Researcher: The target is the SPOR domain-containing protein from Conchiformibius.

Target sequence: MKKSVYALLLAMCSTIVCAAGQSTAVENDYENQGSFVIQSGAFADPMLADAQAGRVSLFGVPSTVVTRQRADGNFVRVVRSKRMKQKEAEALAERLFKEHSVSAMVIAD

Starting minibinder sequence: SLSEEEIKELKKKWKKFLKKVGEKEFVDDVDKKIPDDVLNNFSRFAENYIRRYGGGAGSLSEEEERRLFEESMRKFFKVIKDELKRQRQ

Predicted complex (target, then binder):
């Protein structure tokens, strides 16, 4: 239940690096990544989430679907961008809203 | 995430599909305007589509799987068609 409280355990931080991960898919992206992502949708239906991720990626905000389990045990599929700097995320989220009517949130990641 | 080879194969299938359904004006867009991220999202969409409508008690033939994959392309194209059209202008 207190997993959000565990976000404050950053002092224990991932020193050792999780070397194995899809994070190495793009060469220098991790070296220049900011700490923010754009969340552009949340869906119970994974097909709707994949479709939204496709739309938003085509709008110029590369995104994928992350599946999370809620406290009630149900799954939710969230559409999230790659990490970027805060100002970049804010600008892209504003453009998604104004140009494409996509309600998006900028989240620290 | 799809490999480069899987992306190329998927693009070939998309171009064949678009020609088959009379959407020839979008064939070049597959290479020019659809980023790999969109194809990765489509791949997951298609897998979920086939799992949802192809499972069940019966067996799934190669022909039925191909049909469901094609239907997934038709549905996903409806999602992206307007934006591809807008970008052309």
């Amino acid at each position: 239940m207190k997993k959000s409280v565990y976000a404050l355990l950053l002092a224990m931080c991932s020193t050792i690096v999780c070397a194995a991960g899809q994070s190495t898919a793009v060469e220098n992206d991790y070296e220049n990544q900011g700490s923010f992502v754009i969340q552009s949708g949340a869906f119970a239906d994974p097909m709707l989430a994949d479709a939204q991720a496709g739309r938003v990626s085509l709008f110029g905000v590369p995104s994928t679907v992350v599946t999370r389990q809620r406290a009630d045990g149900n799954f939710v599929r969230v559409v999230r961008s790659k990490r970027m700097k805060q100002k970049e995320a804010e600008a892209l989220a504003e453009r998604l809203f104004k140009e494409h009517s996509v309600s998006a949130m900028v989240i620290a990641d | 995430s799809l490999s480069e080879e899987e992306i190329k194969e998927l693009k070939k299938k998309w171009k064949k599909f678009l020609k088959k359904v009379g959407e020839k004006e979008f064939v070049d867009d597959v290479d020019k305007k659809i980023p790999d991220d969109v194809l990765n999202n489509f791949s997951r969409f298609a897998e979920n589509y086939i799992r949802r409508y192809g499972g069940g008690a019966g067996s799934l033939s190669e022909e039925e799987e191909r049909r469901l994959f094609e239907e997934s392309m038709r549905k996903f194209f409806k999602v992206i068609k307007d934006e591809l059209k807008r970008q052309r202008q």

Modeller: All structures and binding effects here are computed, not measured.

Researcher: What does the first round's substitution, E71Q in binder helix 4, do?

Modeller: It gives a predicted gain and becomes the running best. Neither glutamate nor glutamine here holds a contact with the target, and binder R44 loses its hydrogen bond to the backbone of target V65, so the contacts don't explain the gain.

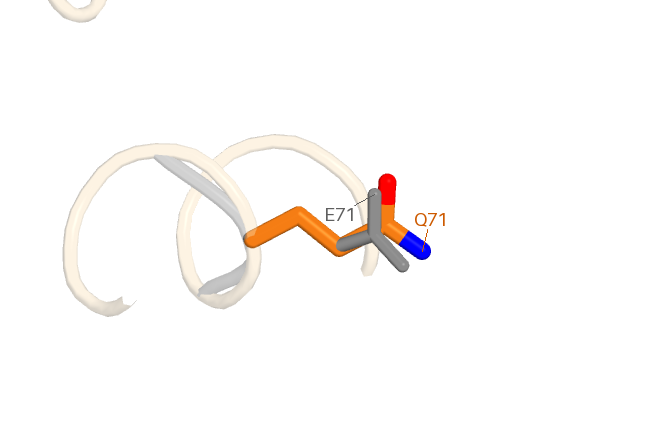
E71Q, with no target residue near enough to draw; close-ups show old side chains in gray, new ones in orange and target residues in blue. Each close-up shows one of several predicted models, with close polar atoms joined by dashes; a bond that most other predictions lack is treated as absent in the text.

Researcher: With Q71 kept, what about K16E in helix 1 and K33L in helix 2?

Modeller: Predicted binding is reduced, so both are dropped. Position 16 has no stable target contact, and position 33 only grazes target L58 with either side chain. The binder becomes more negative, which might matter, but the contacts offer no explanation.

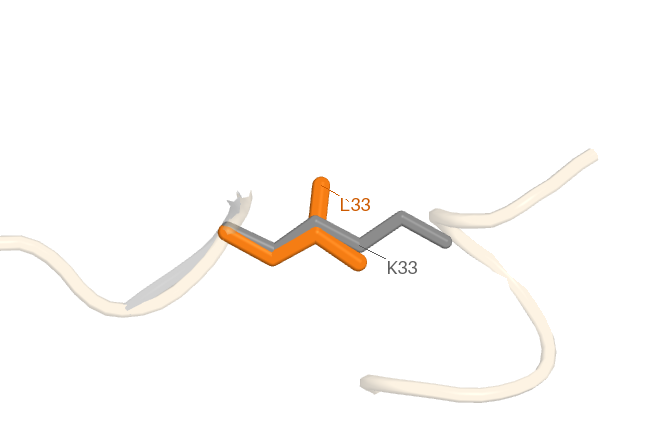
K33L, with no target residue close enough to show.

Researcher: How do Y49K in helix 3 and F76L in helix 4 fare?

Modeller: They bring a large predicted loss. In the running best, binder Y49 rests against target M47, while binder F76 brushes target D50, A51 and G54. The variant cannot be placed reliably. Aromatic rings pair well with methionine, so losing the tyrosine may hurt, though either substitution could be responsible.

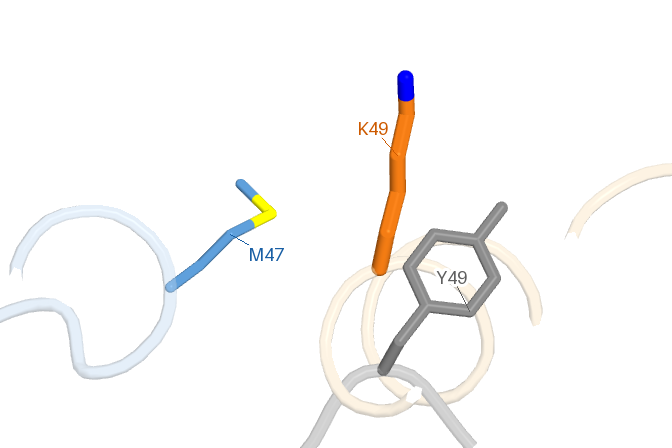
Y49K beside target M47.

Researcher: And R52N in helix 3 with I80R in helix 4?

Modeller: The predicted effect is strongly negative. Binder R52 normally forms a salt bridge with target D45 and lies against target M47; binder I80 meets target L58. The variant has no dependable pose, but short, neutral asparagine cannot make that bridge, and arginine at 80 would put charge into a hydrophobic contact.

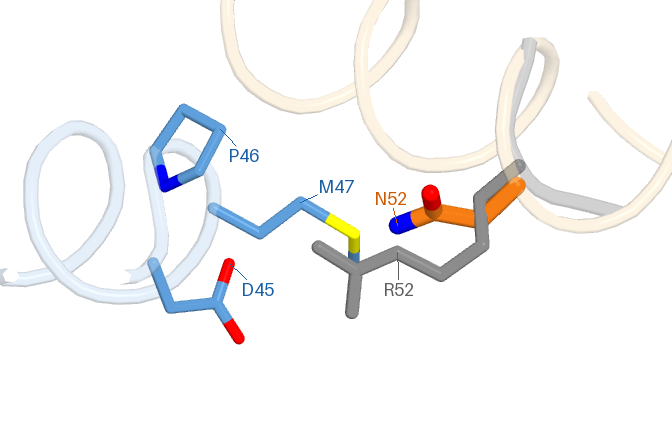
R52N overlaid on the earlier pose, with target D45, P46 and M47.

Researcher: What happens with E5F, N41R and R86Q, in helices 1, 3 and 4?

Modeller: Predicted binding is greatly reduced, and the binding position is uncertain. Beforehand, binder E5 has no lasting contact and binder R86 only skims target H100. Binder N41, however, sits against target A53 and G54 and hydrogen-bonds to target S57 and the backbone of A53 and S63. Arginine may be too long for that snug site, although this round doesn't isolate it.

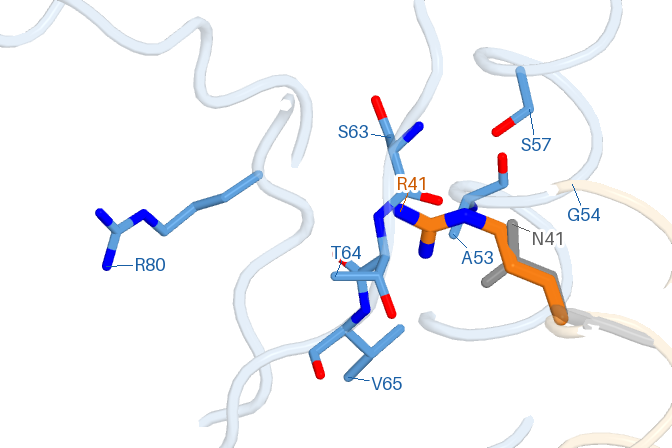
N41R overlaid on the earlier pose, with target residues including A53, G54, S57 and S63.

Researcher: What does R52K do alone?

Modeller: It produces a predicted loss. Lysine keeps the contact with target M47 but loses the salt bridge to target D45. Positive charge alone seems insufficient: arginine's longer reach and broad guanidinium group probably suit this aspartate better.

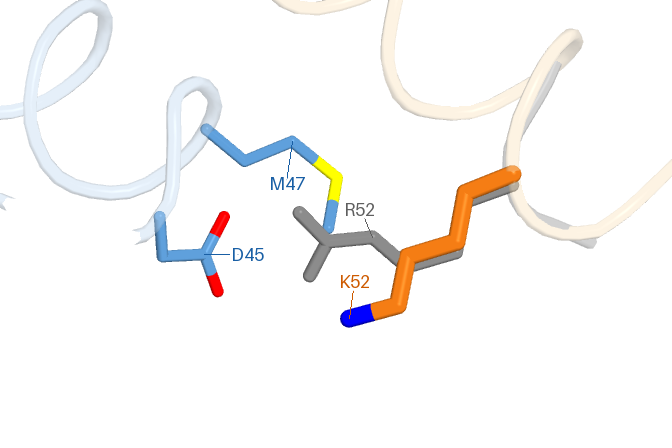
R52K with target D45 and M47.

Researcher: How about D37N and Y49R, both in helix 3?

Modeller: There is a large predicted loss. Binder D37 ordinarily touches target P62, and binder Y49 covers target M47; the new contacts are too uncertain to describe. This again fits a preference for a ring at 49, but, as with Y49K, another substitution comes along with it.

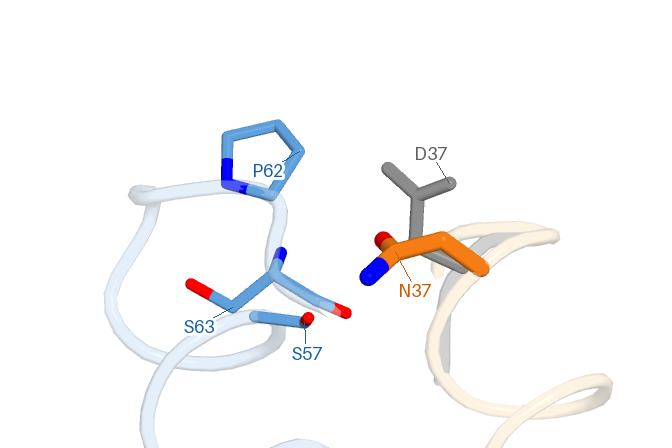
D37N overlaid on the earlier pose, with target S57, P62 and S63.

Researcher: What follows from P35T in a loop and E83K in helix 4?

Modeller: Predicted binding is sharply reduced, with no trustworthy pose. In the running best, binder P35 lightly touches target S57 and L58, and binder E83 lies along target L58 and F59. Removing proline could loosen the loop, or the charge reversal could be unfavorable; their effects can't be separated.

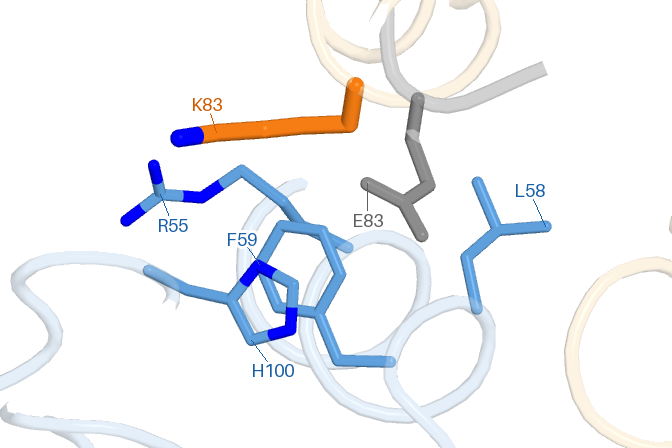
E83K with target R55, L58, F59 and H100.

Researcher: And K24D in helix 2?

Modeller: The predicted effect is negative. Neither residue engages the target consistently, so contacts give no reason. Aspartate is a poorer helix former than lysine and might unsettle the binder's own fold.

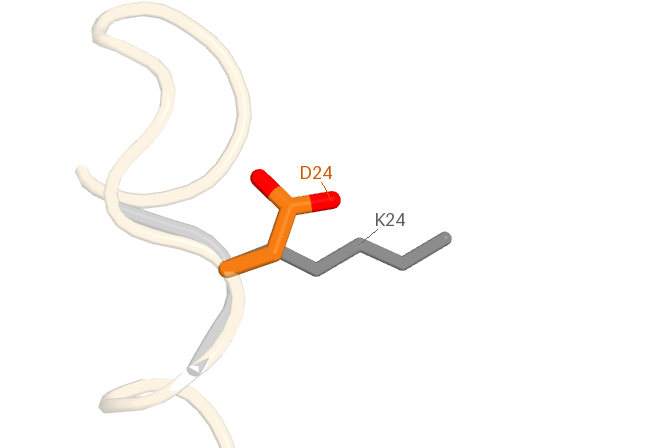
K24D, with no target residue within drawing range.

Researcher: What does E83Y do by itself?

Modeller: It causes a large predicted loss. Tyrosine still meets target L58 and F59 and also reaches target H100. However, binder L84 loses its packing against target L58, and binder Q87 loses its hydrogen bond to that residue's backbone. The bulky ring may displace the end of helix 4, costing more than its new contact supplies.

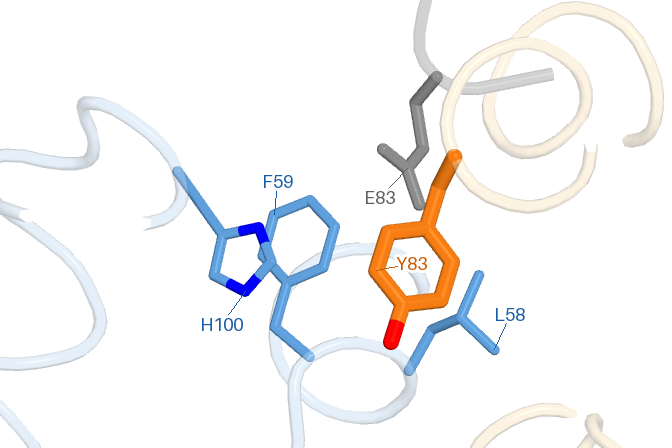
E83Y with target L58, F59 and H100.

Researcher: What about D37S and N41H, together with E62S in helix 4?

Modeller: The predicted effect is strongly negative. Binder S37 gives up target P62 and only grazes target S57. Histidine at 41 retains the packing and the bond to target S63, but lacks the hydrogen bonds to target A53 and S57. Binder position 62 stays out of steady contact.

Elsewhere, binder R44 and R86 gain packing against target D50 and H100, respectively. Binder F45 loses its backbone hydrogen bond to target D50, while binder V79 and L84 lose target A51 and L58. This suggests a less favorable fit across both helices, attributable to no single substitution.

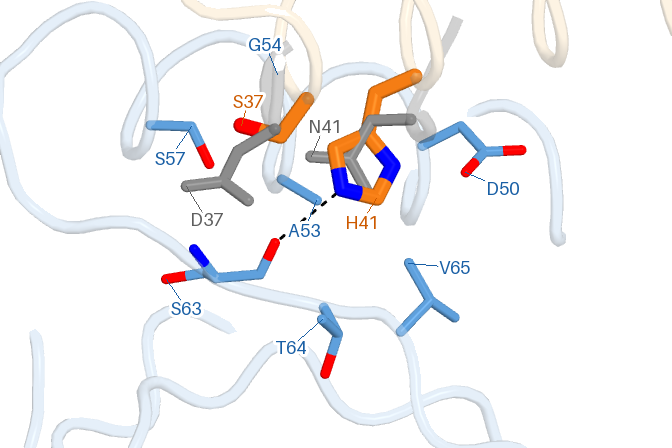
N41H and D37S with target residues including A53, G54, S57 and S63.

Researcher: How does R52Y compare with the running best?

Modeller: Predicted binding is greatly reduced. Like lysine, tyrosine keeps target M47 and loses the bridge to target D45. It also removes the positive charge, which may explain the larger loss.

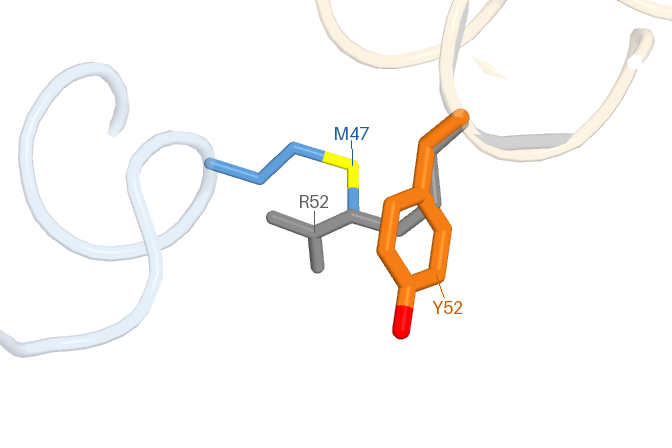
R52Y beside target M47.

Researcher: What comes of V21T in helix 1, D37T and the loop substitution L60I?

Modeller: Predicted binding is improved, and all three join Q71 in the running best. Binder T37 rests on target P62 as aspartate did, while positions 21 and 60 have no persistent contacts before or after. Threonine's methyl group may suit the proline ring, but the contacts are unchanged and the credit belongs to the set.

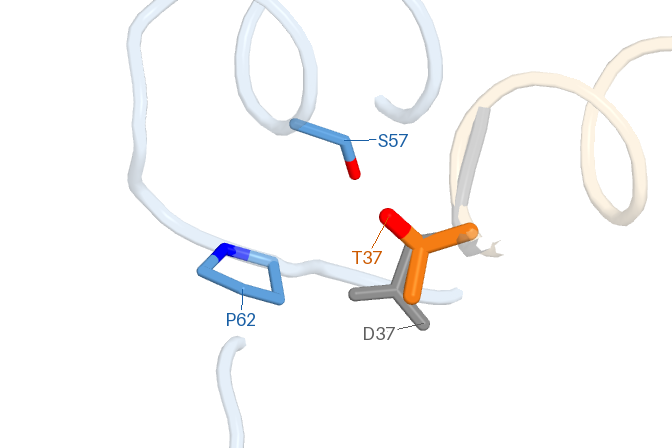
D37T with target S57 and P62.

Researcher: On that background, what about R52T with L84D in helix 4?

Modeller: They give a predicted loss and are not kept. Binder T52 holds neither target D45 nor M47. Position 84 leaves target L58, and its aspartate instead meets target M12 and R55, forming a salt bridge with the latter. The binder sits differently, so this bridge belongs to another arrangement rather than reinforcing the existing one.

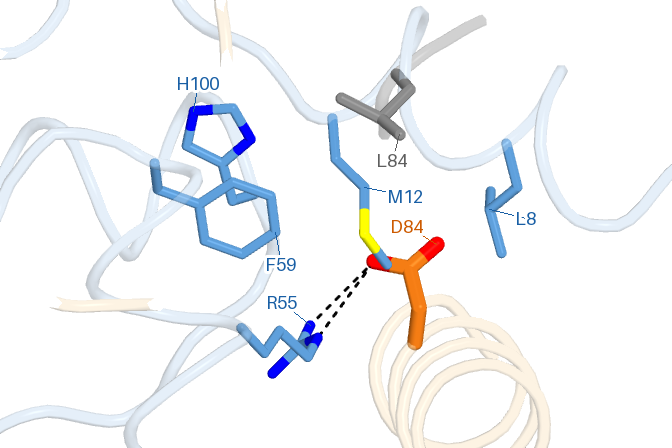
L84D with target L8, M12, R55, F59 and H100.

Researcher: And K33R in helix 2 with N40Q in helix 3?

Modeller: The predicted effect is positive, and both are carried forward. Position 33 still only brushes target L58, and position 40 has no stable contact either way. Both substitutions preserve side-chain character, and the contacts leave the gain unexplained.

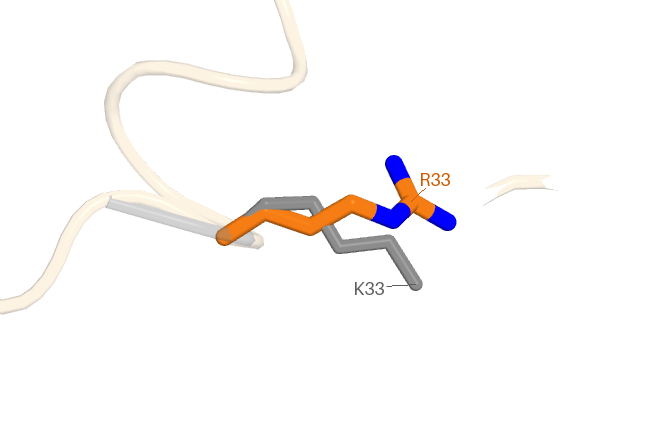
K33R, with no target residue near enough to appear.

Researcher: What do F45V and R52E in helix 3 do alongside E83Y in helix 4?

Modeller: They bring a large predicted loss, so the running best stands. In that design, binder F45 lies against target M47, D50 and A51, and its backbone hydrogen-bonds to D50. Binder R52 bridges to target D45 and touches M47, while binder E83 meets target L58 and F59.

The variant's placement is unreliable. Valine would probably cover less surface than phenylalanine, glutamate at 52 could repel target D45, and E83Y is already unfavorable alone, but their shares in this loss can't be separated.

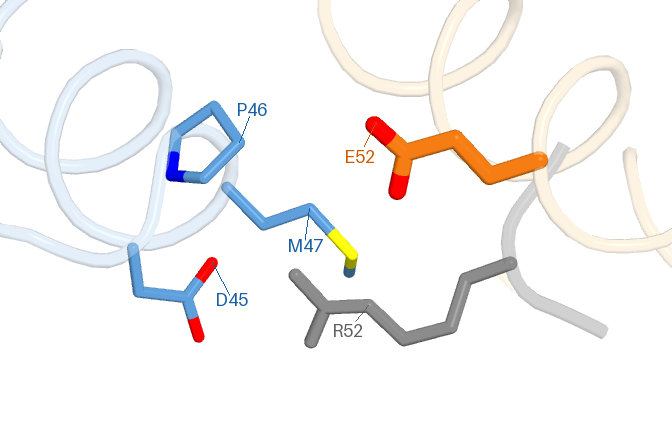
R52E overlaid on the earlier pose, with target D45, P46 and M47.

Researcher: Which design is best overall?

Modeller: It carries V21T, K33R, D37T, N40Q, L60I and E71Q, with a large predicted gain over the start and a confidently modelled interface.

Final sequence: SLSEEEIKELKKKWKKFLKKTGEKEFVDDVDKRIPDTVLQNFSRFAENYIRRYGGGAGSISEEEERRLFEQSMRKFFKVIKDELKRQRQ

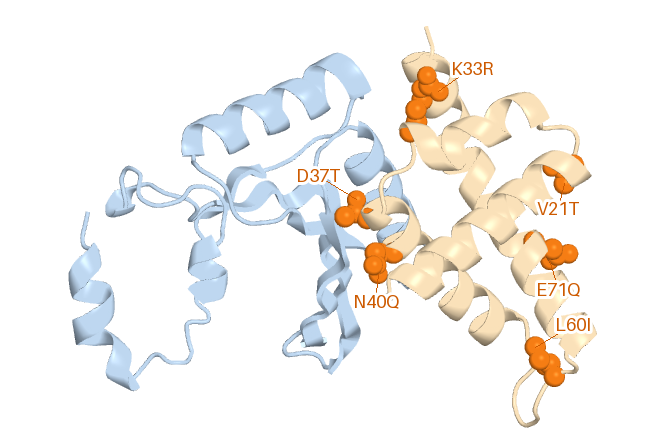
The final complex, with the target in pale blue, the binder in pale orange and substituted side chains as orange spheres.

Researcher: What does this target want from a binder?

Modeller: The predictions favor preserving the central contacts of helices 3 and 4; the gains come from substitutions at the rim or away from the interface.

On helix 3, they favor arginine at 52 to bridge to target D45. Combined substitutions suggest, less firmly, a compact asparagine at 41, aromatics at 45 and 49 around target M47, and threonine at 37 against target P62. Binder R44 and N48 provide polar partners for target D50, though neither is varied.

On helix 4, the favored design keeps hydrophobic V79 against target A51 and R55, and surrounds target L58 with binder I80, E83, L84 and Q87, helped by V38 from helix 3.

The predictions disfavor tyrosine at 83, aspartate at 24 and replacing binder R52. More tentatively, they argue against bulk at 41 and charge at 49, 80 or 84.